Interviewer: What surface of the target does the binder cover?

Designer: A largely nonpolar helix face and the neighboring loops of a winged helix-turn-helix domain from Actinomycetes, with polar residues along the edge. The structures and outcomes here all come from computation, not measurement.

Interviewer: The target sequence is VDPVARRVTRGGEEITLSAREFDILYLLASSAGQVVTRLTILDEVWDGETDLRSNVIDVHLAAIRAKIDKPFGTDTITTLRGVGYRLDPPATTR

The starting three-helix binder is SDRFKKALILIIRAFFESLRRNGSPETLRYLRRQLRRAERFLSRVPDSPNSEFQREFLEFYISELRELIEEIESR

Co-folded model of the target and the binder:
Amino acid sequence: VDPVARRVTRGGEEITLSAREFDILYLLASSAGQVVTRLTILDEVWDGETDLRSNVIDVHLAAIRAKIDKPFGTDTITTLRGVGYRLDPPATTR
Amino acid sequence: SDRFKKALILIIRAFFESLRRNGSPETLRYLRRQLRRAERFLSRVPDSPNSEFQREFLEFYISELRELIEEIESR
Repeated sequence: VDPVARRVTRGGEEITLSAREFDILYLLASSAGQVVTRLTILDEVWDGETDLRSNVIDVHLAAIRAKIDKPFGTDTITTLRGVGYRLDPPATTR
Repeated sequence: SDRFKKALILIIRAFFESLRRNGSPETLRYLRRQLRRAERFLSRVPDSPNSEFQREFLEFYISELRELIEEIESR
């Protein structure tokens, strides 16, 4: 899988995620409510080319949270230590 | 909430807008691959209330992918 991305780095809501940030968000949102393992993220986003011990996913998730959670006071991305990550849309309705 | 869904929509559109400026064969191959994967995921979404967000997200994402691919192919 070839990387395609173009990074757009300006402030506000017209600023897009980097390609890797977007690909991670896509994986989490497309599997909302389900755990996405670190291995899956590395395979799908880095094509398996990154050291599994790297904290690269955590660095990218911090950037994603700054764009989708912090501005809205939400906490939608949960880290499941030693396993992976899960996106849960905000709001419980009953 | 509605605010979160709106933010997600804006982020997806901004990302696709950045790709719209790049009609390279690599970009088109990437988009087509993403479309096929998203369609496969959507076909496997369970019929469950807990999957409503997942289904809505995939439907929106697929719609945006198809529109962008068609636009690039028409150039």

The first round makes four binder mutations: Phe15Tyr, Phe16Met, Ser18Tyr and Arg37Glu. What do the original residues touch?

Designer: Phe15 rests on target Ala19 and Phe22, Phe16 grazes Phe22, and Ser18 has no steady partner. Arg37 lies against target Tyr26 and forms a salt bridge with Glu44. The result is a predicted loss, with no reliable binding arrangement. Reversing the charge opposite Glu44 may contribute.

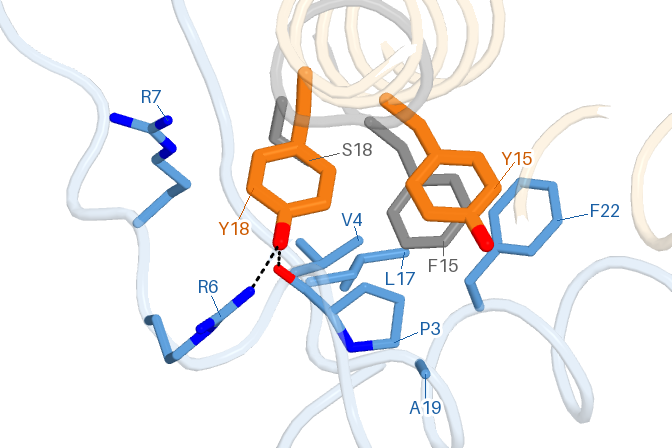
Phe15Tyr and Ser18Tyr near target Leu17, Ala19 and Phe22, with old side chains gray, new ones orange and target residues blue. Only one of the repeated predictions is pictured each time, with dashes for its possible hydrogen bonds; the text follows the consensus of the predictions, so the two can differ.

Interviewer: What about Phe15Leu with Tyr30Val?

Designer: Besides replacing that ring, this changes a tyrosine that hydrogen-bonds to target Asp23. Again a loss is predicted, and the binder's placement is uncertain. Valine cannot make that bond, though either mutation could be responsible.

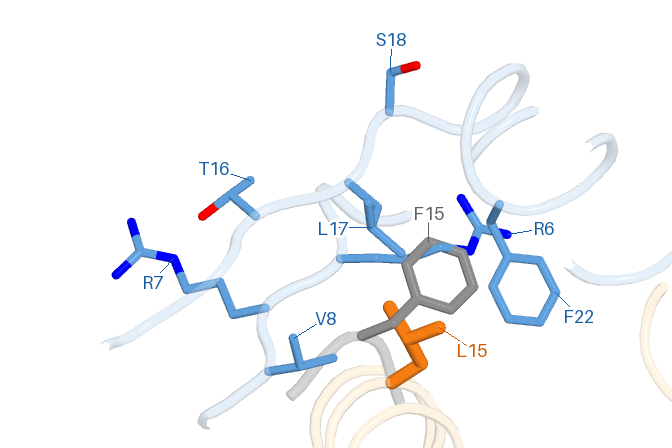
Phe15Leu near target Leu17 and Phe22.

Interviewer: And Phe15Val with Phe57Met?

Designer: Phe57, on the third helix, covers target Tyr26, Ala29 and Ser30. The pair brings a predicted loss and no convincing complex. Removing two rings together may leave too little packing surface.

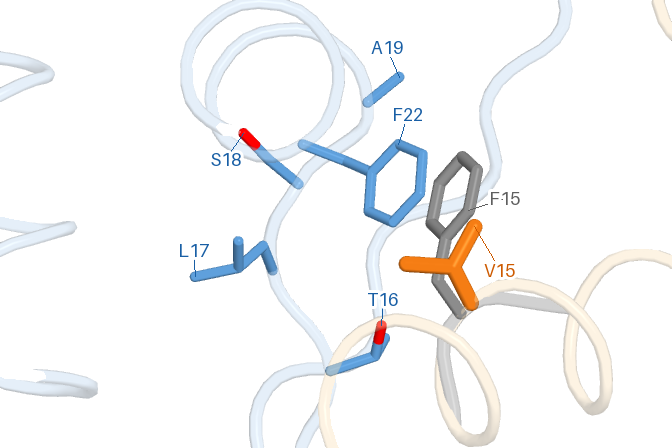
Phe15Val, overlaid on the parent's pose, near target Ala19 and Phe22.

Interviewer: How do Phe4Gln and Phe15Gln fare?

Designer: Phe4 nestles among target Thr76, Leu87 and Pro90, away from Phe15's site. This is a predicted loss, without a dependable position for the binder. Polar amides probably suit at least one of these patches poorly.

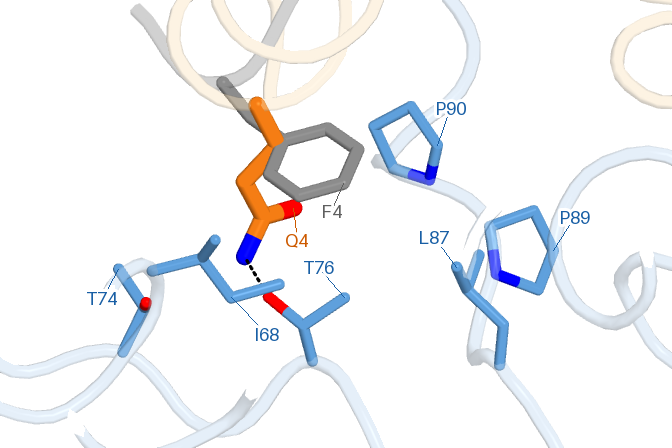
Phe4Gln near target Thr76, Leu87 and Pro90.

Interviewer: Suppose Phe4Met comes alone?

Designer: It replaces the ring in that same pocket, and the prediction is a loss, with docking again unresolved. Methionine is hydrophobic too, so the pocket seems to need phenylalanine's size or flat shape. The starting design remains the parent, our best so far.

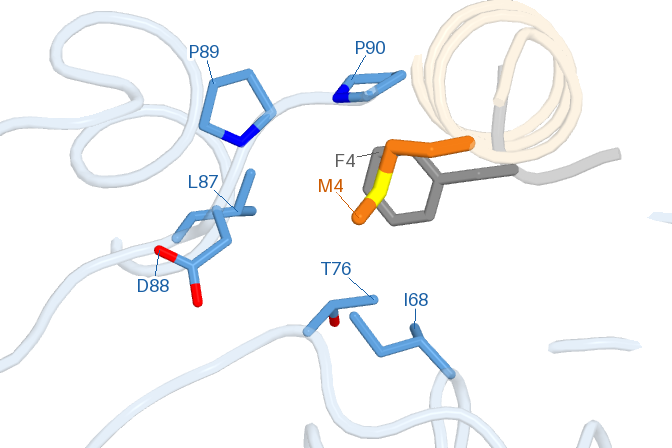
Phe4Met near target Thr76, Leu87 and Pro90.

Interviewer: Next come Ile12Val, Phe15Arg, Arg37Met and Tyr61Phe.

Designer: Ile12 meets target Phe22, and Tyr61 spans Phe22 and Tyr26; Phe15 and Arg37 sit as before. Together they yield a large predicted gain, making this the parent. All four keep their packing partners, although the salt bridge to target Glu44 from position 37 goes. Binder Ile11 adds target Ile15, and binder Ala38's backbone hydrogen-bonds to Tyr26. Arginine's long stem may substitute for the ring while its charge stays in water, but no single mutation can claim the credit.

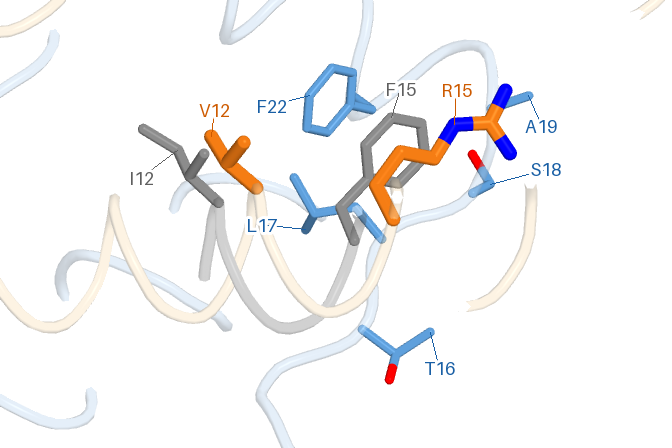
Phe15Arg and Ile12Val near target Ala19 and Phe22.

Interviewer: What happens with Lys6Arg, Ile11Ala, Ala14Gly and Leu58Ile?

Designer: Ile11 sits among target Ile15, Leu17, Phe22 and Leu25. Lys6 and Ala14 just brush target Val4 and Ile15 respectively, and Leu58 touches Ser30. A predicted loss follows. Arg6 gains a salt bridge to target Glu13 and Ile58 keeps Ser30, but Ala11 hardly reaches its neighbors, and binder Met37 and Ala38 lose interactions with Tyr26. An underfilled pocket is plausible, and glycine may weaken the helix.

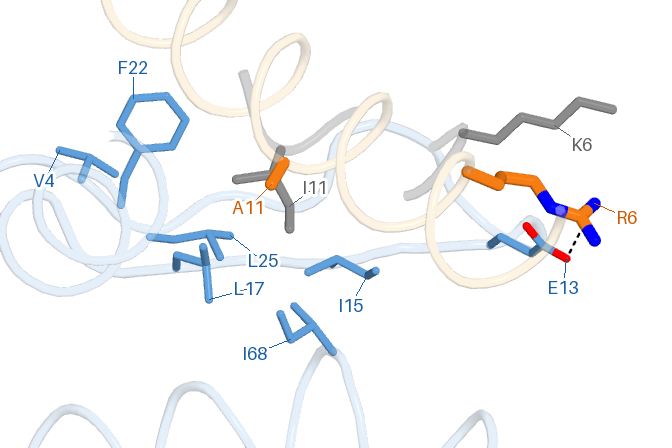
Ile11Ala and Lys6Arg near target Glu13, Ile15, Leu17, Phe22 and Leu25.

Interviewer: And Gln54Arg by itself?

Designer: Gln54 lies against target Ser30 and hydrogen-bonds to its backbone. Predicted binding is about unchanged, so the parent stays. Arginine extends across target Ser30, Ser31 and Ala32 and bonds to Gln34, perhaps just trading one hydrogen bond for another.

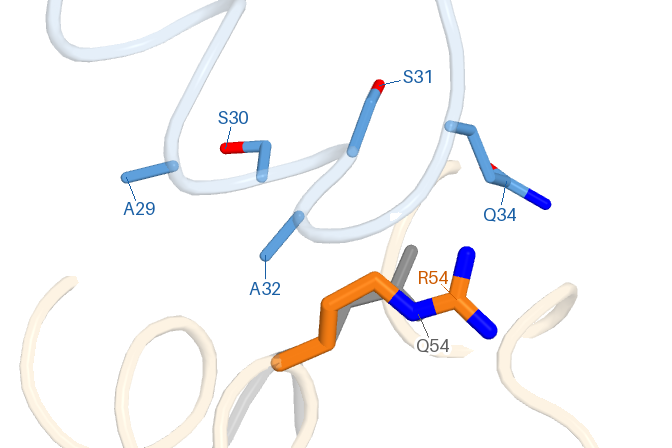
Gln54Arg beside target Ser30, Ser31, Ala32 and Gln34.

Interviewer: Does Glu52Arg matter?

Designer: Glu52 has no consistent target contact. The prediction holds level, and the mutation is dropped. Arg52 only skims target Arg94, probably too lightly for charge to count.

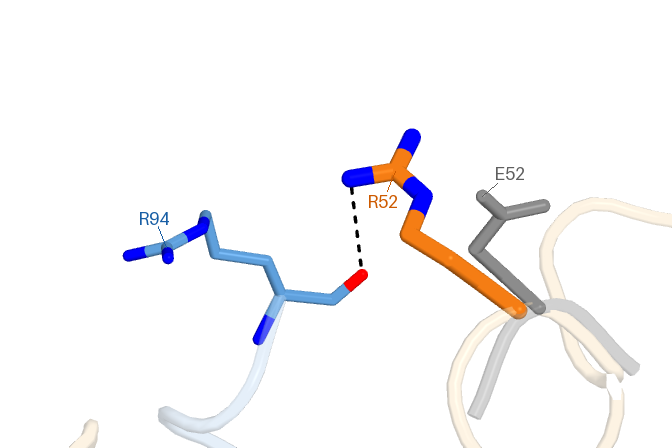
Glu52Arg near target Arg94.

Interviewer: Take Lys6Arg, Ile11Val, Val12Ala and Ala38Gln.

Designer: Lys6 is peripheral, Ile11 fills its nonpolar pocket, Val12 touches target Phe22, and Ala38 sits against Tyr26. The predicted loss is large, leaving no trustworthy arrangement. Two smaller side chains may loosen the packing while glutamine crowds Tyr26, but these effects cannot be separated.

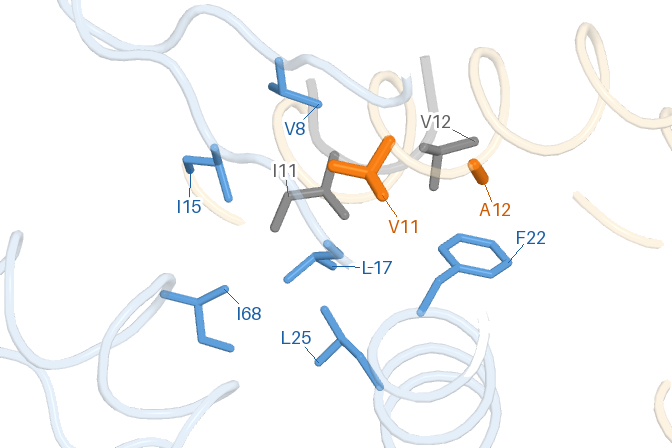
Ile11Val and Val12Ala near target Ile15, Leu17, Phe22 and Leu25.

Interviewer: What does Phe41Lys do?

Designer: Phe41, on the second helix, contacts target Tyr26, Leu27 and Ser30. Replacing it gives a predicted gain and a new parent. Lys41 hydrogen-bonds to target Ser30 and Ser31, and binder Gln54 adds a bond to Gln34. This serine-rich edge apparently prefers a hydrogen-bond donor, even though binder Met37 and Ala38 loosen from Tyr26.

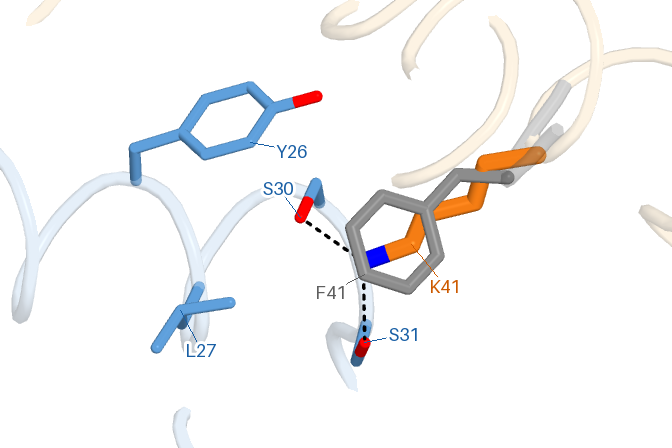
Phe41Lys near target Tyr26, Leu27, Ser30 and Ser31.

Interviewer: And Ser18Glu?

Designer: Ser18 has no regular partner on the target. Neither gain nor loss is predicted, and the parent stands. Glutamate finds no partner either, which likely explains it.

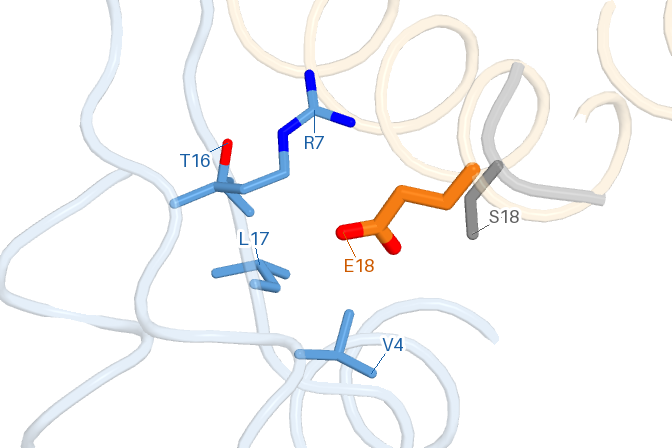
Ser18Glu with target Val4, Arg7, Thr16 and Leu17.

Interviewer: How about Ala38Ser together with Gln54Arg?

Designer: Ala38 now only grazes target Tyr26, while Gln54 bonds to Gln34 and Ser30's backbone. The pair produces a predicted gain, and both carry forward. Ser38 hydrogen-bonds to target Tyr26, and binder Met37 regains contact there. Arg54 lies along target Ser30, Ser31 and Gln34, bonding to Ala32's backbone. Its earlier neutral result points toward the serine, but that was a different parent, so credit remains uncertain.

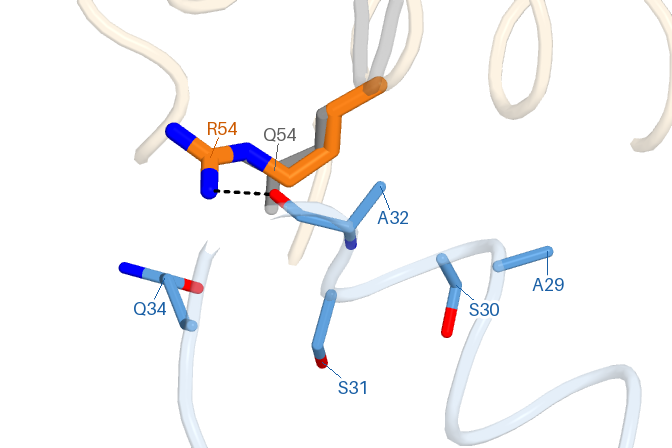
Gln54Arg near target Ser30, Ser31, Ala32 and Gln34.

Interviewer: What of Leu10Arg?

Designer: Leu10 makes no lasting target contact. Predicted binding stays much the same, so we keep the parent. Arg10 reaches target Ile15, but that touch evidently adds little.

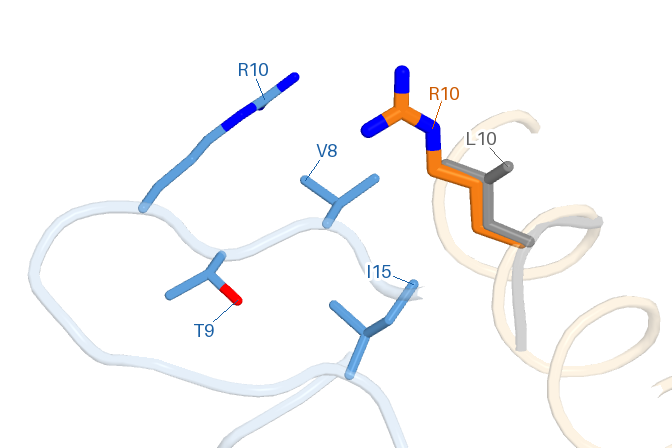
Leu10Arg near target Ile15.

Interviewer: Now Leu10Pro, Phe16Ala, Gln34Arg and Arg54Glu.

Designer: Leu10 is free, Phe16 skims target Phe22, and binder Gln34 brushes target Asp23 and Tyr26. Arg54 holds the loop around target Ala32. This round ends in a predicted loss. Arg34 forms a salt bridge with target Asp23 and Pro10 touches Ile15, but Ala16 loses contact and Glu54 cannot donate the bond to Ala32. That missing bond, or proline distorting the first helix, could outweigh the salt bridge.

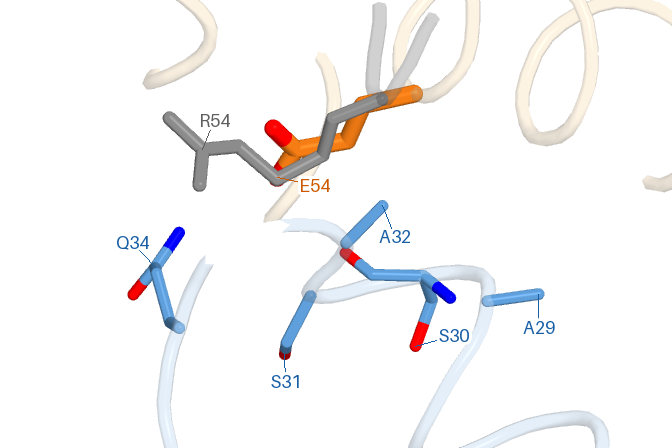
Arg54Glu near target Ser30, Ser31, Ala32 and Gln34.

Interviewer: And Phe4Leu, Leu10Arg, Ile11Ala and Lys41Leu?

Designer: Phe4 here contacts target Ile68, Thr76, Leu87, Pro89 and Pro90. Leu10 is free, Ile11 occupies its pocket, and Lys41 bonds to target Ser31. A large loss is predicted. Leu4 no longer reaches target Ile68 or Pro89, Ala11 retains only Ile15, and Leu41 cannot make lysine's bond. Leu10Arg was neutral alone, so the other three are likelier causes.

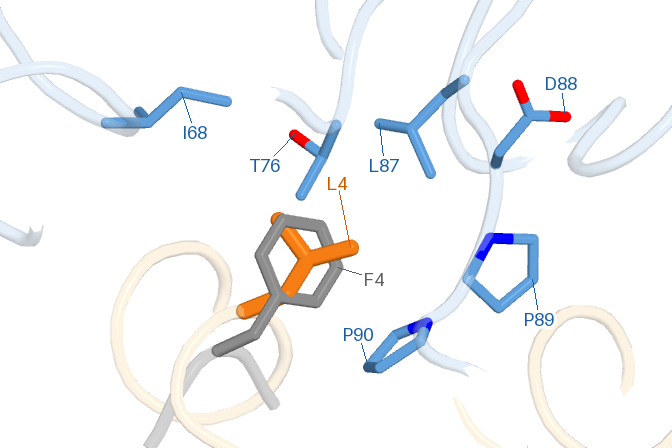
Phe4Leu near target Ile68, Thr76, Leu87, Pro89 and Pro90.

Interviewer: Which design comes out best overall?

Designer: The one carrying Ile12Val, Phe15Arg, Arg37Met, Ala38Ser, Phe41Lys, Gln54Arg and Tyr61Phe. It shows a large predicted gain over the start, with a confidently modelled interface.

Its sequence is SDRFKKALILIVRARFESLRRNGSPETLRYLRRQLRMSERKLSRVPDSPNSEFRREFLEFFISELRELIEEIESR

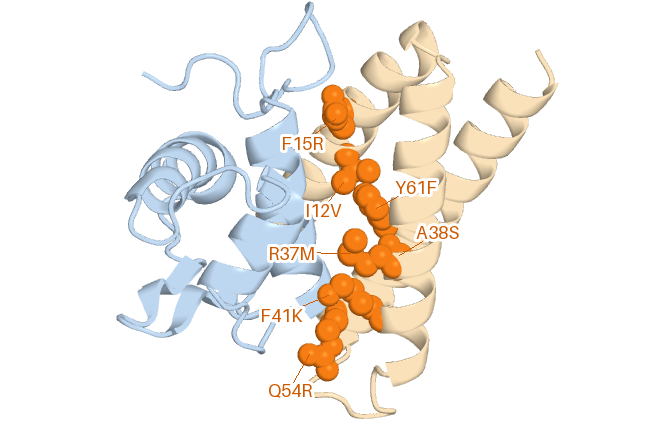
The final complex, with the target pale blue, the binder pale orange and side chains that differ from the start as orange spheres.

Interviewer: So what does this target want from a binder?

Designer: The predictions favor a filled nonpolar center with hydrogen bonds around it. Keep binder Phe4 against target Leu87 and the prolines, and probably Ile11 among Ile15, Leu17, Phe22 and Leu25. Binder Val12, Arg15, Met37, Phe57 and Phe61 cover target Phe22 and Tyr26, though none is tested alone.

At the edge, the predictions favor donors: binder Lys41 by target Ser30 and Ser31 most clearly, then Ser38 by Tyr26 together with Arg54 by Ala32. Binder Tyr30 keeps its bond to target Asp23.

They argue against shrinking binder positions 4 and 11 and, more tentatively, against glycine or proline in the first helix. New charges at peripheral positions 10, 18 and 52 bring no predicted benefit.